A valine in one of the target's helices forms the center of this site, enclosed by framework and loop residues of a 120-residue nanobody (VHH). The target is a metagenomic DNA-binding protein containing a helix-turn-helix domain.

Target sequence: MSSLGRWDPRRGKWKLNKIIKEYIQVTPDPITVDDLIRYLKTRGYHPTTTRRILDQFVEIDGKGNVTRMKKGGD

Starting nanobody: QVQLQESGGGLVQAGGSLRLSCAASGSILSRYPVGWYRQAPGKEREFVAGITTGGSAIYADSVKGRFTISRDNDTVYLQMNSLKPEDTAVYYCAAIEIYGGGGLPKTFYWGQGTQVTVSS

Co-folded model of the target and the binder:
């Protein structure tokens, strides 16, 4: 049971996945993690939180570029 | 074949507004995500704004709150308000063909560009 004020991970994960997917769809390669985090900040997602969880949504190469969406995000 | 044409560029003083339009032959912009991009002299082309087929609008941080992307059937618009000299660039629209579910890989079908010059 979640307490008051707790973020619902399943509902928030779906919304965040959609927001990331839409950004990736319109952004030319290379898509950097830093730019994605900056975009997510404009959508109300704090960068510190985003950096901690972003690997649940995308694969990131050794250069800090997004290489694909993870399928589990639907 | 997809051929895109931008229009609405010009010279405007800082604080002013311009409305860019993007149209394609064959009424196909309603079937693709569409983006606006810009390139200033000596810089790389950068993302400005995009609109998905579902109508979701996406903005770069530098233009959010000042620019609005919209679609009316097969014409995509970029309303640019509160223009600044740093917005000076050639503006391109592109239709985006996406292969697969993750938004990667994709192909950009670019327009020819329209010049926007913002004087101080």
């Amino acid at each position: 049971m979640s307490s008051l004020g707790r973020w619902d991970p399943r509902r928030g994960k779906w919304k965040l996945n959609k927001i990331i997917k839409e950004y990736i769809q319109v952004t030319p390669d290379p898509i950097t993690v830093d730019d994605l985090i900056r975009y997510l900040k404009t959508r109300g997602y704090h960068p510190t939180t985003t950096r901690r969880i972003l690997d649940q949504f995308v694969e990131i190469d050794g250069k800090g570029n997004v290489t694909r969406m993870k399928k589990g995000g639907d | 074949q997809v051929q895109l044409q931008e229009s609405g560029g010009g010279l405007v003083q800082a604080g002013g507004s311009l409305r860019l339009s993007c149209a394609a032959s064959g009424s196909i912009l309603s079937r693709y995500p569409v983006g606006w991009y810009r390139q200033a002299p000596g810089k790389e082309r950068e993302f400005v704004a995009g609109i998905t087929t579902g109508g979701s609008a996406i903005y770069a941080d530098s233009v959010k709150g000042r620019f609005t992307i919209s679609r009316d059937n097969d014409t995509v618009y970029l309303q640019m308000n509160s223009l600044k000299p740093e917005d000076t660039a050639v503006y391109y629209c592109a239709a985006i063909e996406i292969y697969g579910g993750g938004g990667l890989p994709k192909t950009f079908y670019w327009g020819q560009g329209t010049q926007v010059t913002v004087s101080s």

All structures and binding outcomes here are computed, not measured. Numbering is sequential along each chain rather than following an antibody scheme, and mutations always refer to the binder.

The central valine is target Val26. Binder Phe47, Ile58 and Ile96 pack against it, and Tyr37 hydrogen-bonds to its backbone. CDR2 meets target Glu22, while CDR3 covers Ile24, Gln25 and the Thr27–Asp29 loop. The starting nanobody is the first lead.

## Variant 1: A57T+I58V

A57T+I58V, both in CDR2, is predicted to strengthen binding. Val58 keeps the isoleucine's packing against target Glu22, Tyr23, Val26 and Tyr39, and Thr57 grazes Tyr39 and Arg43, where alanine had no stable contact. Binder Phe47 also gains target Thr27, and Ser56 now packs on Glu22. The smaller valine may let the surfaces settle closer, although neither mutation is tested alone. This variant becomes the current lead.

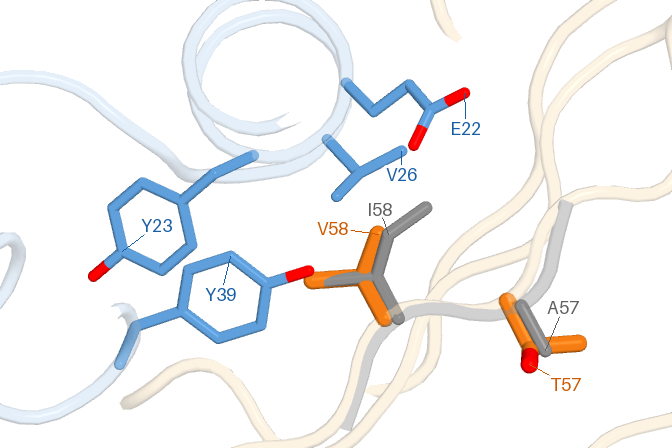
I58V and A57T near target Glu22, Tyr23, Val26 and Tyr39, with old side chains gray, new ones orange and target residues blue. Throughout, dashed lines are the polar contacts of just the one model drawn; the description keeps to bonds found in a majority of the models.

## Variant 2: T52V+G54S+G102S

T52V+G54S+G102S is a better predicted binder than the current lead. In CDR2, Val52 packs on target Glu22 as threonine did, and Ser54 adds a faint contact with it. In CDR3, Ser102 packs on target Met69, which glycine only brushed. Serine may both add surface and steady the glycine-rich loop. All three mutations are carried forward into the new lead.

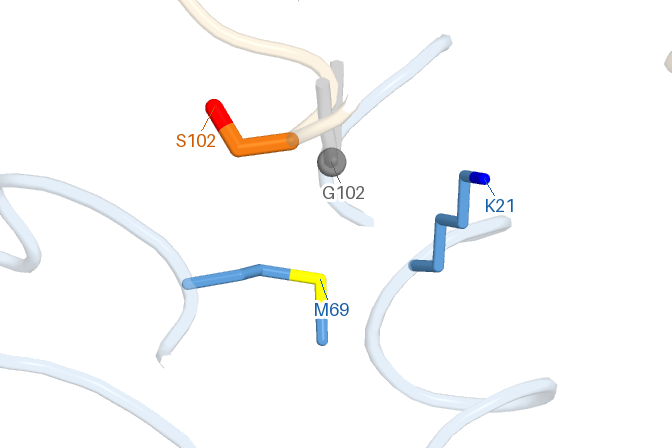
G102S with target Lys21 and Met69.

## Variant 3: L104W+F108I

L104W+F108I ranks far worse than the current lead. In CDR3, Leu104 packs on target Ile24 and Arg68; tryptophan keeps both, adds Asp29, Ile31, Val66 and Thr67, and hydrogen-bonds to Asp29. Ile108 still meets target Pro28, but binder Phe47 loses Thr27. The broader contacts do not explain the decline, though losing an aromatic ring against the proline could contribute.

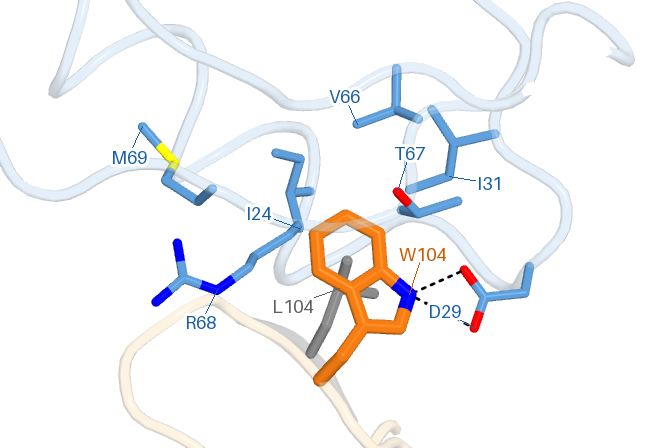
L104W among target Ile24, Asp29, Ile31 and Val66 to Met69.

## Variant 4: E97R+S102G+L104V

E97R+S102G+L104V, all in CDR3, is expected to be a weaker binder. Position 97 has no stable target contact with either charge. Gly102 gives up firm packing on target Met69, and Val104 rests on Thr67 instead of Ile24 and Arg68. Small gains elsewhere apparently do not make up for the shorter side chains.

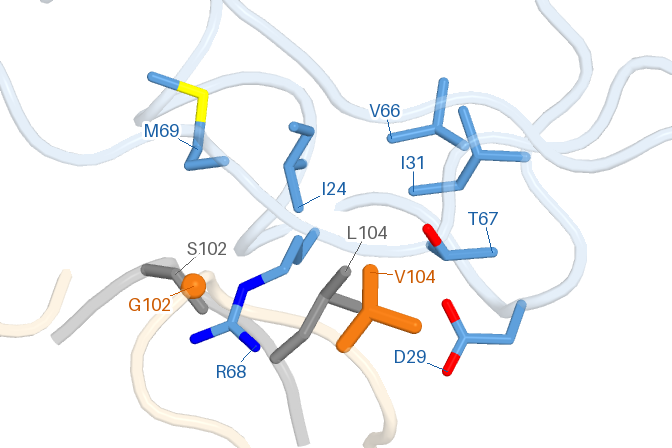
L104V and S102G near target Ile24, Thr67, Arg68 and Met69.

## Variant 5: P33Q+F108I

P33Q+F108I is predicted to weaken binding greatly, and no reliable complex emerges. In the current lead, CDR1 Pro33 skims target Gln25 and Val26, and Phe108 lies against Pro28. Glutamine may fit poorly in the proline's place, or the phenyl ring may be missed.

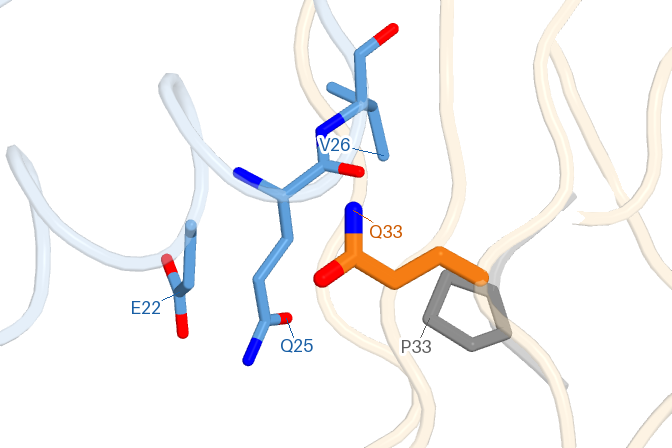
P33Q, laid onto the lead's pose, beside target Glu22, Gln25 and Val26.

## Variant 6: T53I+T57L+L104P

T53I+T57L+L104P is a much poorer predicted binder. Ile53 gains packing and a backbone hydrogen bond with target Gln25, and Pro104 still touches Ile24 and Arg68. However, Leu57 loses the light contacts with target Tyr39 and Arg43, binder Ser56 its hydrogen bond to Glu22, and Val58 its packing on Tyr23. CDR2 seems to trade established contacts for less useful ones.

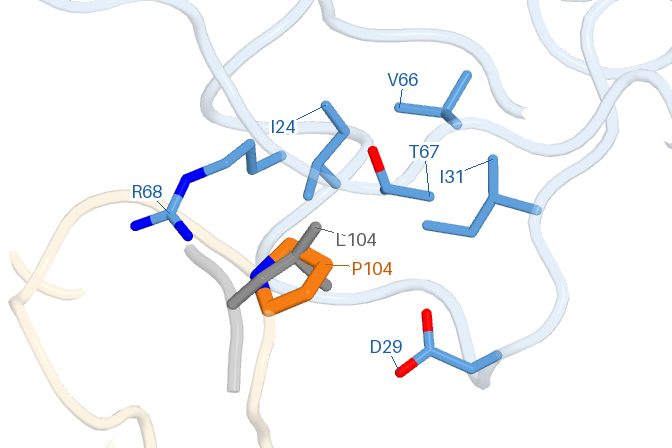
L104P near target Ile24, Thr67 and Arg68.

## Variant 7: P33F+S56R

P33F+S56R ranks far worse, with no dependable binding geometry. The lead's Ser56 hydrogen-bonds to target Lys18 and Glu22. Arginine could pair with the glutamate, but is much longer and shares the lysine's charge. Phe33 may also crowd target Gln25 and Val26.

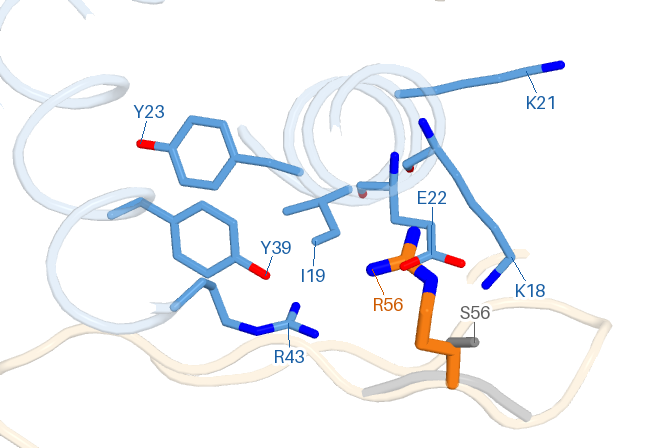
S56R, laid onto the lead's pose, near target Lys18, Glu22, Tyr39 and Arg43.

## Variant 8: G50M+T57M+V58L

With G50M+T57M+V58L, all in CDR2, predicted binding weakens sharply. Met50 packs on target Val26, which glycine hardly reached, but the binder shifts. Leu58 retains only Glu22 of the valine's partners, Met57 has no stable contact, and binder Tyr37 loses target Pro28. Added bulk near Val26 probably displaces the binder.

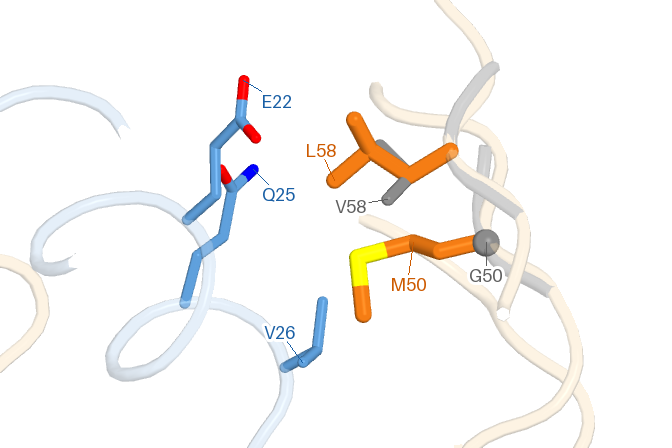
V58L and G50M near target Glu22, Gln25 and Val26, with the old binder laid onto the new pose.

## Variant 9: I96V+L104T+K106M

I96V+L104T+K106M is expected to be a much weaker binder, and its placement is uncertain. In the lead's CDR3, Lys106 forms a salt bridge with target Asp29 and hydrogen-bonds to the Ile24 and Thr27 backbones, which a methionine side chain cannot do. Val96 and Thr104 also offer less hydrophobic surface toward target Val26 and Ile24, so the cause is not isolated.

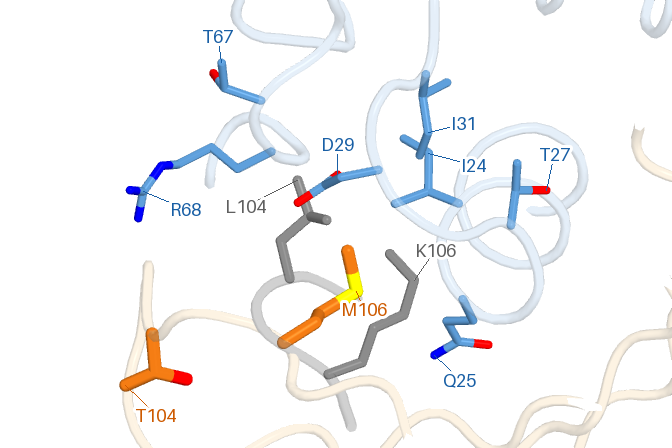
K106M and L104T near target Ile24, Gln25, Thr27, Asp29 and Arg68.

## Variant 10: Y59R+I96P+L104I

Y59R+I96P+L104I ranks far below the current lead and cannot be positioned with confidence. Proline replaces an isoleucine that packs on target Val26 and may distort the base of CDR3. Arg59 introduces charge where tyrosine grazed target Tyr39, and Ile104 changes the branching that faced Ile24 and Arg68.

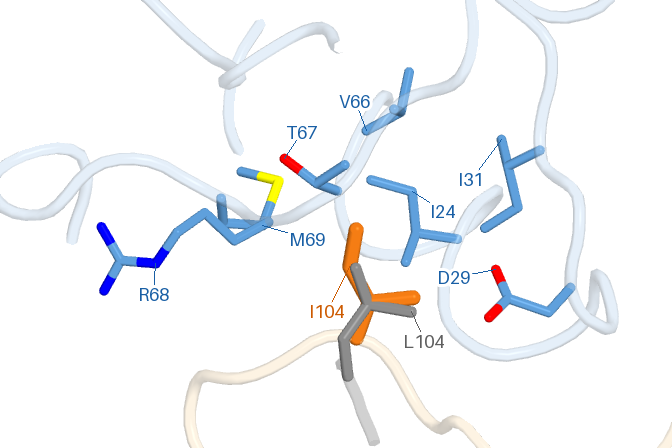
L104I near target Ile24, Ile31 and Val66 to Met69.

## Variant 11: P33I+L104M+F108L

P33I+L104M+F108L is a far poorer predicted binder, again without a credible complex. All three positions stay hydrophobic, so shape probably matters where they face target Val26, Ile24 and Pro28, respectively.

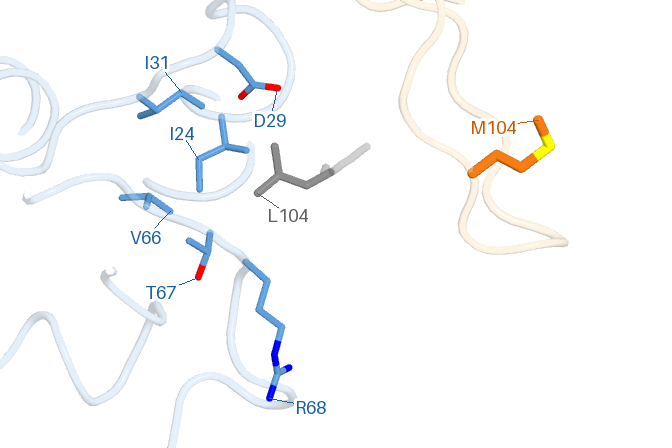
L104M, laid onto the lead's pose, near target Ile24, Thr67 and Arg68.

## Variant 12: S56Y+I98D+S102T

S56Y+I98D+S102T is predicted to weaken binding severely, leaving the arrangement unresolved. Tyrosine puts a large ring where serine bridged target Lys18 and Glu22, and Asp98 places charge where isoleucine packed on Gln25. Either could be costly, and the effect of Thr102 near target Met69 cannot be separated.

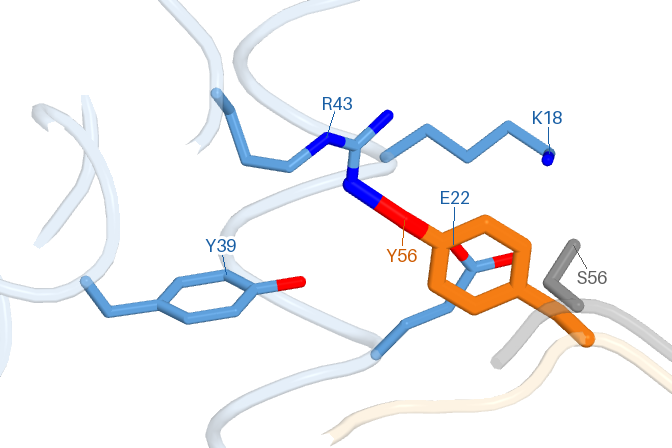
S56Y with target Lys18, Glu22, Tyr39 and Arg43.

## Variant 13: S54T+I96F+I98V

S54T+I96F+I98V ranks much worse and yields no trustworthy model of the complex. Phe96 may be too large for the space beside target Val26. Val98 shortens the side chain that met Gln25, while Thr54 alters only a marginal contact with Glu22.

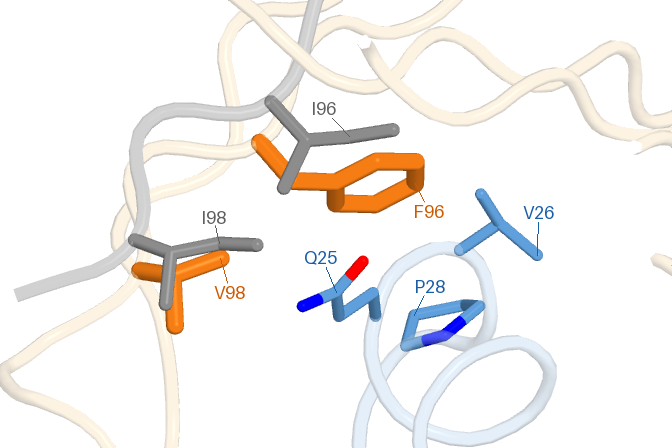
I96F and I98V near target Gln25, Val26 and Pro28.

## Variant 14: S56T+I96E

S56T+I96E is expected to be a far weaker binder, with no well-defined pose. Thr56 keeps a hydroxyl for target Lys18 and Glu22, but Glu96 would set a charge against hydrophobic Val26. The latter seems the likelier problem, though it is not tested alone.

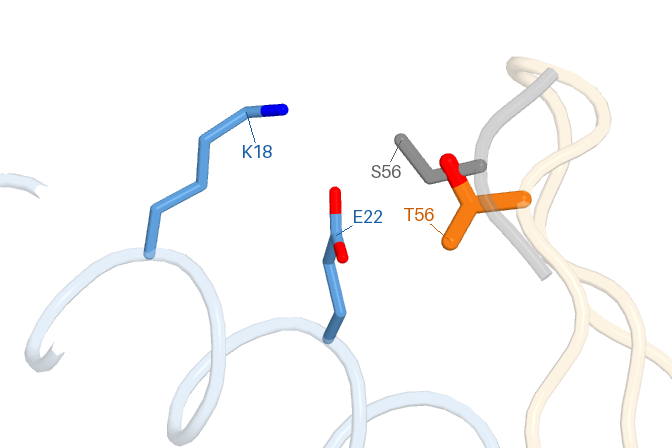
S56T with target Lys18 and Glu22.

## Variant 15: V52T+S102G

The double reversion V52T+S102G ranks worse than the current lead. Thr52 still packs on target Glu22, whereas Gly102 only brushes Met69. Since Ser54 remains, Val52, Ser102 or both evidently contribute, and the contacts point toward Ser102.

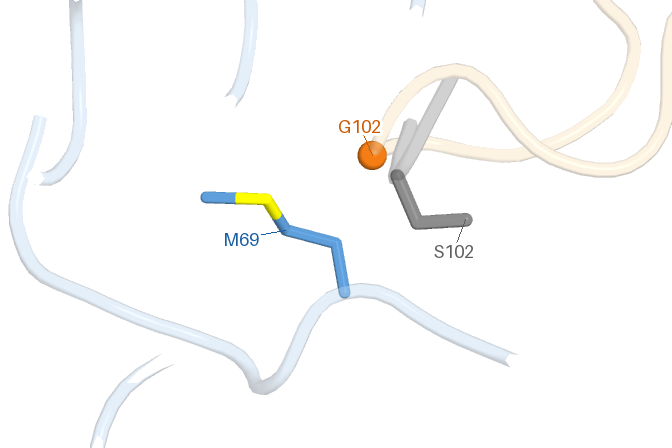
S102G beside target Met69.

## Variant 16: V58N+L104H

V58N+L104H is predicted to weaken binding greatly. Asn58 loses target Tyr23 and only skims Glu22, Val26 and Tyr39. His104 keeps target Arg68 and gains Thr67 but leaves Ile24. Polar side chains appear ill-suited to these largely hydrophobic patches.

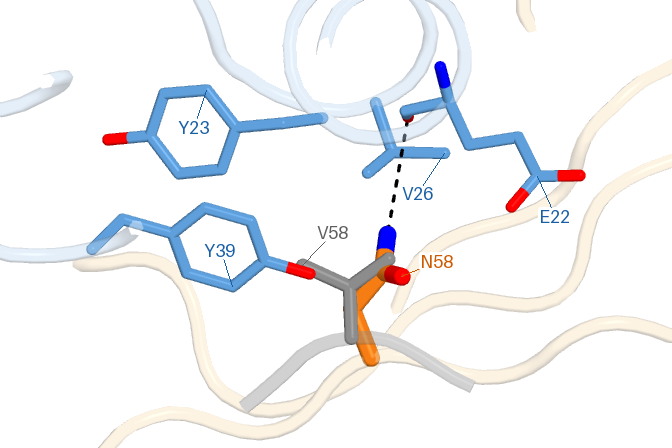
V58N with target Glu22, Tyr23, Val26 and Tyr39.

## Final design and site preferences

The best design is variant 2, carrying T52V+G54S+A57T+I58V+G102S. It ranks far better than the starting nanobody, and its modelled interface is moderately confident.

Final sequence: QVQLQESGGGLVQAGGSLRLSCAASGSILSRYPVGWYRQAPGKEREFVAGIVTSGSTVYADSVKGRFTISRDNDTVYLQMNSLKPEDTAVYYCAAIEIYGGSGLPKTFYWGQGTQVTVSS

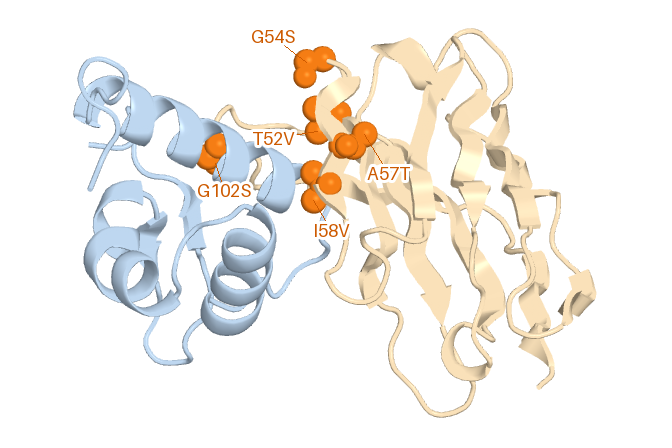
The final complex, with the target pale blue, the binder pale orange and side chains that differ from the start as orange spheres.

Every variant combines mutations, so preferences at single positions are inferences. The predictions favor a close-fitting hydrophobic surround for target Val26, built from binder Phe47, Val58 and Ile96, with Tyr37 bonding to its backbone and Gly50 leaving room. Binder Ile98, Leu104 and Phe108 extend the packing to target Gln25, Ile24 and Pro28.

Among polar contacts, they favor a small hydroxyl at binder position 56 for target Lys18 and Glu22, and Lys106 for target Asp29 and the nearby backbone. Ser102 suits target Met69, with Val52 and Thr57 retained in CDR2.

The predictions disfavor bulk or charge around target Val26 and large residues at binder position 56. Every variant replacing binder Pro33, Ile96, Leu104 or Phe108 ranks worse, even when the replacement is hydrophobic or adds contacts.